Scientist: A leucine stands out from a helix on our target, a bacterial ASCH domain-containing protein, and a 67-residue minibinder lies against it.

The target sequence is MVAYSFNTSFVLPIAAGTKRQTIRLPRKRHARPGEPVQIFTAMRTRYCRKIIPDPVCVGVDEVRLDLRGADKLDPSSFREALTVNGIPVLDEAADAYARGDGFAGVSSVTPFAHMVRWWLFTHGPVLFDGVAIRWEPQP

The starting binder is MSRFEKEFSPEELKILRRYKRAFRALFRRIGMKSEEEVDEFLYRALKEDPELFISYGQYLEENVLKR

Predicted complex (target, then binder):
């Protein structure tokens, strides 16, 4: 069993069943398809909570997010940033991907633009290579 | 929510009151039963990412709880 910790704000989409994956750096061991995944918020603090019963991992994808040319004030600069399993993810597919990663979008900002702005704020304009660990949909 | 009022603007408190009912239903599903624990959690979530908070509050009202 592999455990993953999430920021407080991601508890909402995880509990609502709309966030069904997490994007992480490569490490010695991630969950594998068929294994239970432990999903917590605020691990190693007094606020630590299991967010949902241990869901089963249903897949692990290779993810590349290239934000080196991204301008947070110009969402068109995000268009080619995301590649999953070697395939560019564009347009409506990018928005669907971002929704599954917990970004519903707001008012005038699409789900994908919201996800990229969050990444830029959190990690900066980096080239990220890692994996997405996907779990079964919640009831 | 009185102990949090001094840390949040009137507008932030309005947002919390608007969506608290929707989120309370969600938090019962994950085992959060204390109103104080729910309030603390919602405050932290709103401060951490207001856009994500509002987007999921709207989602719950429109798609899960029906207005």
């Amino acid at each position: 069993m592999v455990a993953y910790s999430f920021n407080t704000s991601f508890v909402l989409p995880i509990a609502a069943g709309t966030k069904r994956q997490t994007i992480r750096l490569p490490r010695k061991r991630h969950a594998r398809p068929g294994e239970p995944v432990q999903i917590f918020t605020a691990m190693r603090t007094r606020y630590c909570r299991k967010i949902i019963p241990d869901p089963v991992c249903v897949g692990v994808d290779e993810v590349r997010l290239d934000l080196r040319g991204a301008d947070k004030l110009d969402p068109s600069s995000f268009r080619e940033a995301l590649t999953v399993n070697g395939i560019p993810v564009l347009d409506e597919a990018a928005d669907a991907y971002a929704r599954g990663d917990g970004f519903a979008g707001v008012s005038s900002v699409t789900p994908f633009a919201h996800m990229v702005r969050w990444w830029l704020f959190t990690h900066g304009p980096v080239l990220f290579d890692g994996v997405a660990i996907r779990w079964e949909p919640q009831p | 929510m009185s102990r949090f009022e001094k840390e949040f603007s009137p507008e932030e408190l309005k947002i919390l009151r608007r969506y608290k009912r929707a989120f309370r239903a969600l938090f019962r599903r994950i085992g959060m039963k204390s109103e104080e624990e729910v309030d603390e959690f919602l405050y932290r979530a709103l401060k951490e990412d207001p856009e994500l908070f509002i987007s999921y509050g709207q989602y719950l009202e429109e798609n899960v709880l029906k207005r």

How does the interface look?

Colleague: That leucine is the target's L12, and it meets the binder's F23, F27, A45 and F53. Nearby, binder E48 hydrogen-bonds to target T8 and S9, while binder E37 and E51 form salt bridges with target R49 and R117. However believable they seem, all these structures and binding effects are computed, with none measured.

Scientist: Take each candidate against the incumbent, the best design so far. What does the binder mutation L26N do?

Colleague: It is predicted to impair binding. L26, in the binder's second helix, rests against target A15 and A16, whose methyl groups probably make poor partners for a polar amide. The candidate's position is uncertain, so its contacts are unknown.

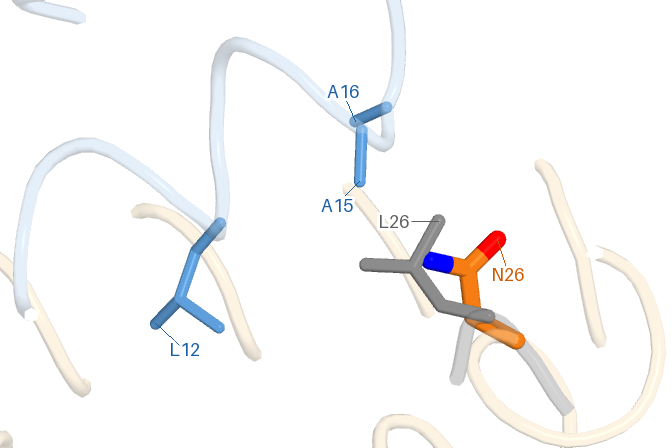
L26N laid onto the incumbent's pose near target L12, A15 and A16, with the old side chain gray, the new one orange and target residues blue. Each close-up shows one of several predicted models, with close polar atoms joined by dashes; some don't hold up in repeat predictions, and the text doesn't count them.

Scientist: And L52I, in the fourth helix?

Colleague: The score is about level, so the incumbent stays. Both side chains touch target S9 and F10, and isoleucine trades target H114 for F103. The spot seems to accept either hydrophobic shape.

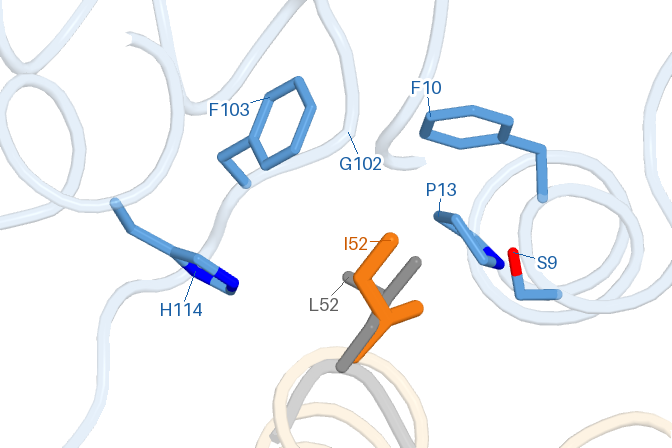
L52I with target S9, F10, F103 and H114.

Scientist: What about D49Y/Y59N?

Colleague: That pair is inferior by the score. Binder D49, in a loop, only grazes target S9, H114 and W118, while binder Y59 leans on target T18. One position gains a ring and the other loses one, but without a dependable pose or separate mutations, neither can be blamed.

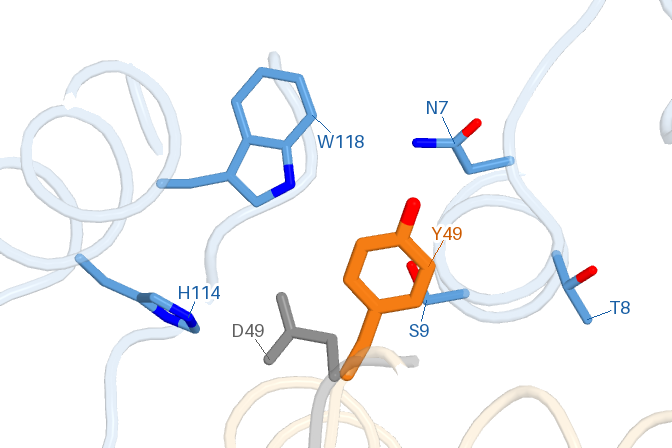
D49Y laid onto the incumbent's pose near target S9, H114 and W118.

Scientist: How does R29M fare?

Colleague: The prediction is impaired binding. R29, in the second helix, has no lasting contact with the target, and the methionine candidate cannot be placed reliably. The contacts don't explain this one.

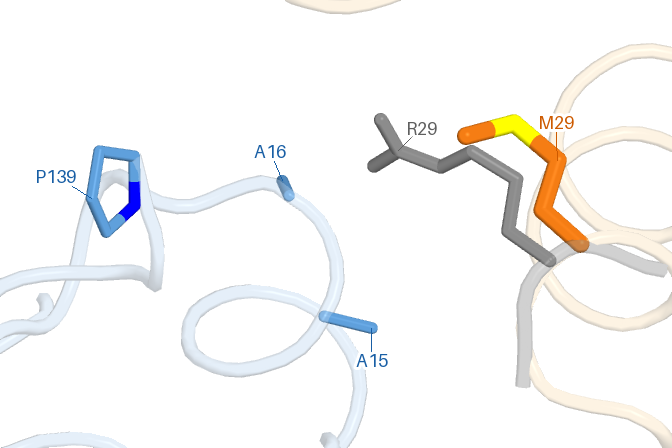
R29M near target A15, A16 and P139.

Scientist: E51R reverses a charge in the fourth helix. What happens?

Colleague: Predicted binding is essentially unchanged, and we keep E51. The salt bridge to target R117 goes, and the arginine lies against target H114 instead. Either that contact compensates or the bridge contributes little.

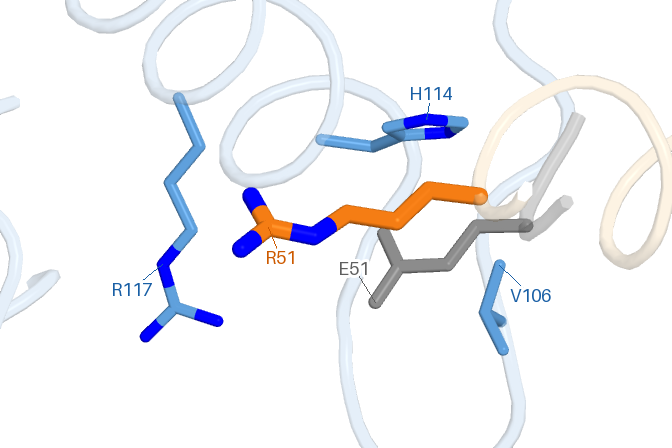
E51R with target H114 and R117.

Scientist: Next, L26F/Y59E?

Colleague: By the score, it is inferior. It enlarges the side chain facing target A15 and A16 and replaces the ring beside target T18 with an acid. No trustworthy pose emerges, and the two effects cannot be separated.

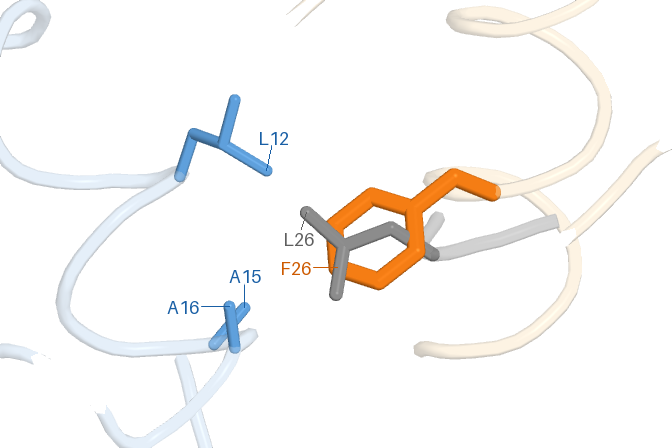
L26F near target L12, A15 and A16.

Scientist: What does R29Y give?

Colleague: It is predicted to impair binding, again with an unresolved pose. Both replacements remove a positive charge, so perhaps the charge matters, but arginine makes no stable contact here to support that idea.

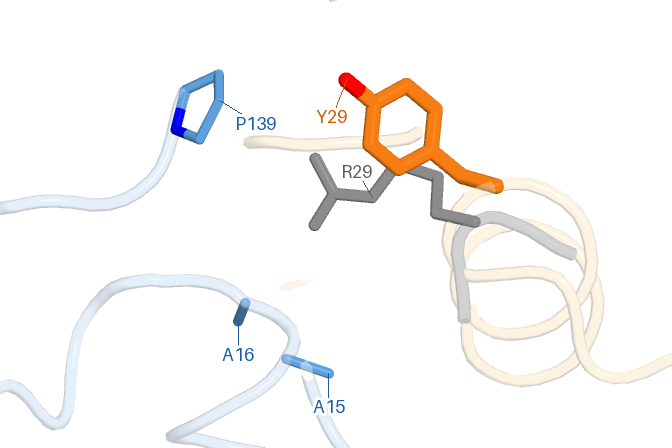
R29Y laid onto the incumbent's pose near target A15, A16 and P139.

Scientist: And F23L, in the second helix?

Colleague: It roughly ties with the incumbent, which stays. Leucine covers target L12 as phenylalanine does, and binder F41 now reaches L12 too, though binder Y56 loses its hydrogen bond to target G102. An aromatic ring seems optional at this position.

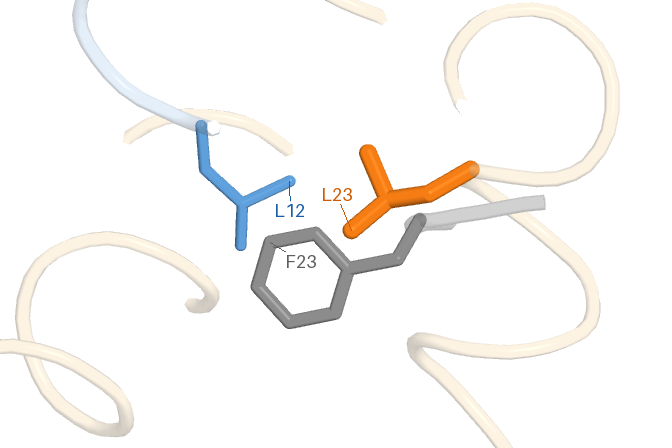
F23L with target L12.

Scientist: How about R44K, in the third helix?

Colleague: There is no real predicted change, so R44 remains. Lysine still touches target T8 but lacks arginine's hydrogen bond to it, and binder F53 slips off target L12. That bond appears dispensable.

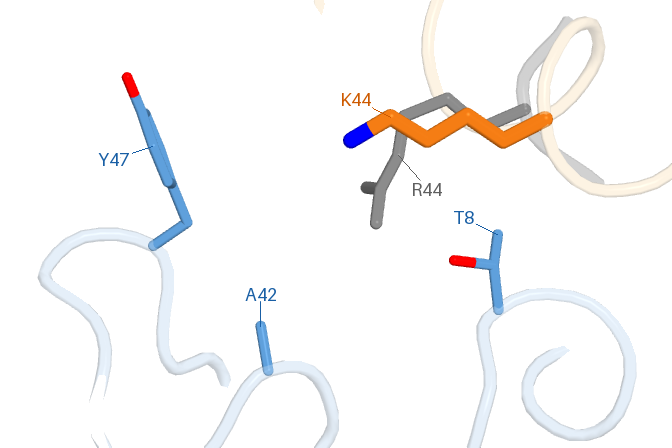
R44K with target T8, A42 and Y47.

Scientist: What comes of L26F/E37A/R44E/S55A together?

Colleague: The combination is inferior by the score, and its placement is unreliable. Alanine cannot keep binder E37's salt bridge to target R49, and the charge beside target T8 is reversed. The side chain facing target A15 grows, while binder S55, which only brushes target A104 to V106, loses its hydroxyl. Any of these could contribute.

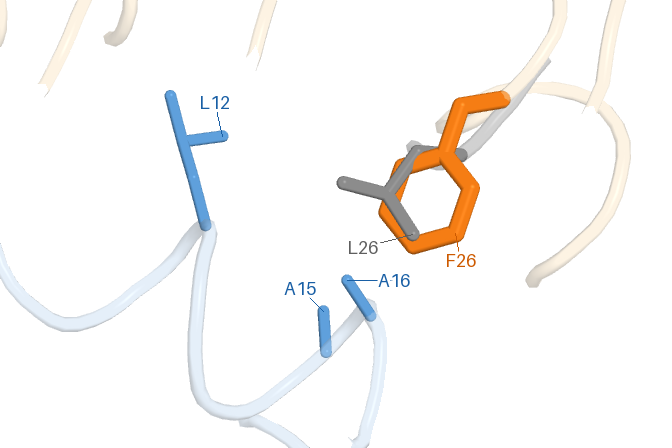
L26F, one of this candidate's mutations, near target L12, A15 and A16.

Scientist: Y56F removes a hydroxyl from the fourth helix. What is the result?

Colleague: It is predicted to improve binding and becomes the incumbent. Tyrosine hydrogen-bonds to target T18 and the G102 backbone. Phenylalanine gives up both bonds, keeps touching target P13 and T18, and leaves G102 and A104 for L12 and A16. Freed from satisfying a hydroxyl, the ring plausibly settles further into the hydrophobic patch. Binder Y59 also shifts from target T18 to A104.

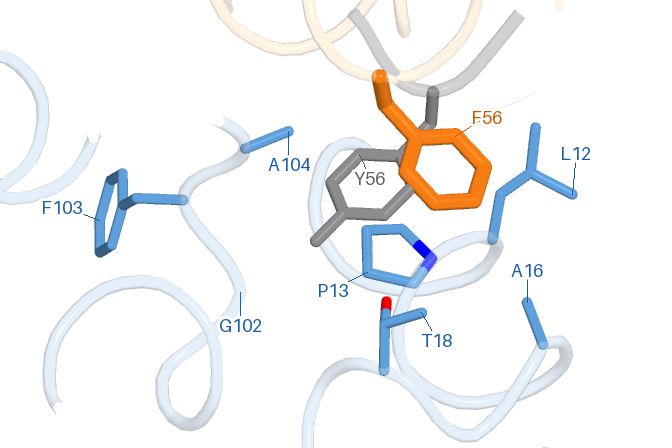
Y56F with target L12, P13, A16, T18 and G102.

Scientist: From there, what does L26S/F41W do?

Colleague: The score ranks it far inferior, with no clear docking position. In the incumbent, L26 covers target L12, A15 and A16, and F41, in the third helix, covers target T8, V11 and L12. Serine may leave a gap, or tryptophan may crowd the patch.

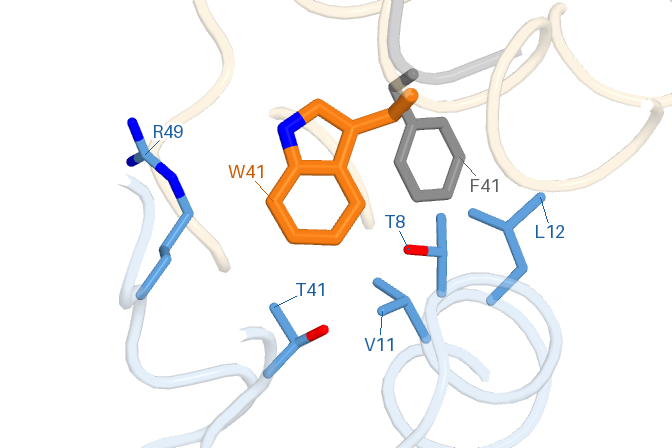
F41W near target T8, V11 and L12.

Scientist: And M32Q/S55V/F56S/Q58L?

Colleague: It is predicted to impair binding severely. Removing the F56 ring from target L12, P13, A16 and T18 is the obvious suspect, since binder M32 only skims target R49, S55 touches just target V106, and Q58 makes no regular contact. With several mutations and an uncertain pose, that remains a guess.

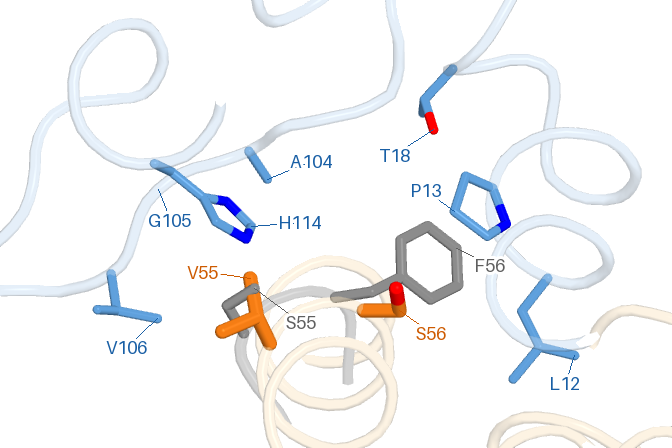
F56S and S55V near target L12, P13, T18 and V106.

Scientist: What about E48R, in the third helix?

Colleague: Arginine is inferior by the score. Glutamate hydrogen-bonds to the backbone of target T8 and S9 and to the S9 side chain, whereas arginine merely touches target N7. Backbone NH groups at the start of a helix welcome an acceptor, so glutamate probably caps this one in a way arginine cannot.

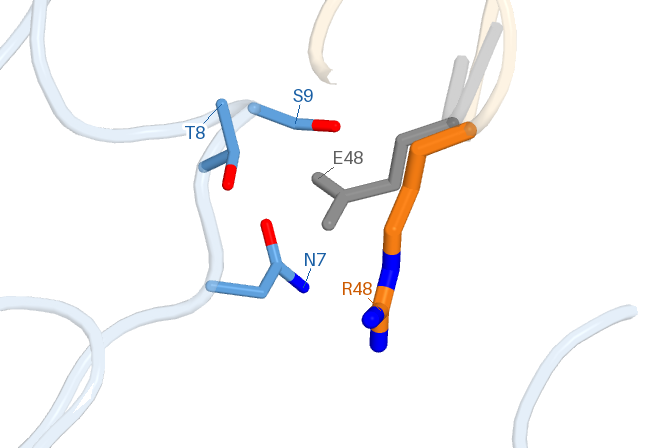
E48R with target N7, T8 and S9.

Scientist: How does Y59E do alone?

Colleague: It is predicted to improve binding greatly, and it is carried forward. Both side chains touch target A104, so the local contacts don't explain the gain. The changes lie elsewhere: binder Y19 reaches target L12, and binder F23 reaches target A15 and A16, while binder L26, R29 and I30 each lose a contact. The second helix may be reseating.

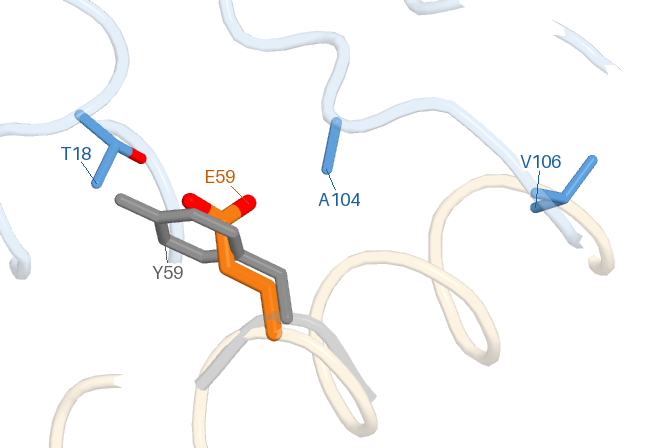
Y59E with target T18, A104 and V106.

Scientist: Then R18L/D49S?

Colleague: This candidate is superior by the score and takes over as incumbent. Binder position 18 stays clear of the target either way. Binder D49 has by now formed a hydrogen bond to target W118, which serine exchanges for a faint touch on W118 and S9. Binder L52 and S55 gain contacts with target F103 and A104, respectively. That might help, but neither mutation can be credited alone.

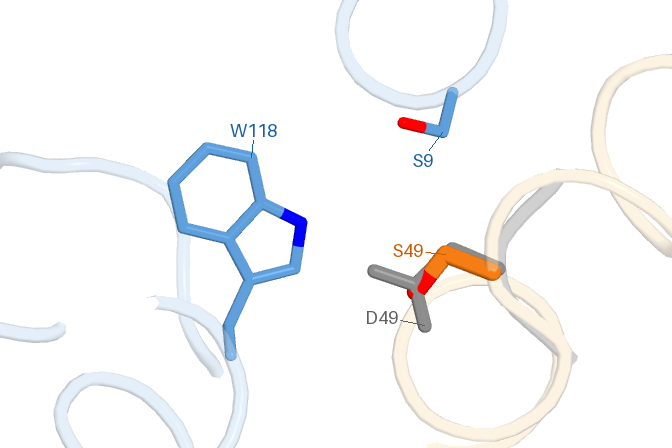
D49S with target S9 and W118.

Scientist: And L26F/L46N/L52I/Q58K?

Colleague: Binding is predicted to improve, so the whole set is kept. Where binder L26 touches only target A15, phenylalanine spans target V11, L12, A15 and I51. Binder I52 lets go of target H114, K58 settles against target V106, and position 46 stays out of contact. Binder G31, M32 and E37 also engage target R49. The wider coverage by F26 is a tempting explanation, but it isn't isolated, and L26F also appears in inferior candidates with other partners.

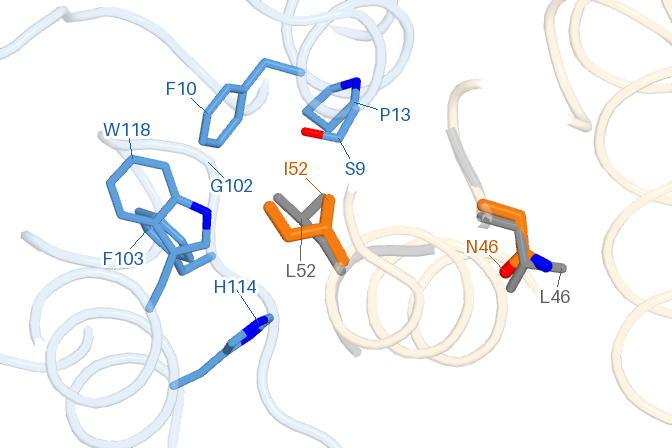
L52I and L46N near target S9, F10, F103 and H114.

Scientist: Which design is best overall?

Colleague: That last one, carrying R18L/L26F/L46N/D49S/L52I/Y56F/Q58K/Y59E. It is far superior to the start by the score, and its interface is predicted with confidence.

Its sequence is MSRFEKEFSPEELKILRLYKRAFRAFFRRIGMKSEEEVDEFLYRANKESPEIFISFGKELEENVLKR

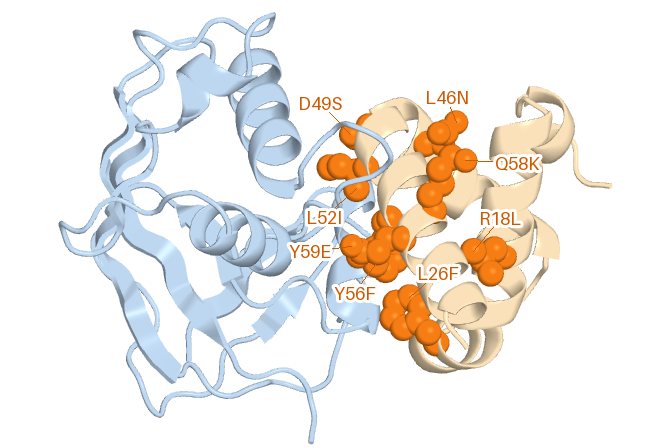
The final complex, with the target pale blue, the binder pale orange and side chains that differ from the start as orange spheres.

Scientist: So what does this target want from a binder?

Colleague: The predictions favor hydrophobic cover over target V11, L12, P13, A15 and A16, supplied by binder Y19, F23, F26, F27, F41 and F56. Position 56 does better with phenylalanine than tyrosine, while 23 tolerates leucine, and 52, against target F10, takes leucine or isoleucine.

Around that patch, they favor glutamate at binder 48 for the backbone of target T8 and S9, and at 59, which in the final model pairs with target R99. Target R49 is held by binder E37 and the backbone of I30 and G31. Binder R29, finally bonded to the backbone of target I51, seems worth keeping, whereas 44 and 51 are more forgiving.

The predictions disfavor arginine at 48, methionine or tyrosine at 29, and small polar side chains at 26 and, less certainly, 56. Context matters too: L26F/Y59E is predicted to impair the starting binder, yet both mutations belong to the best design.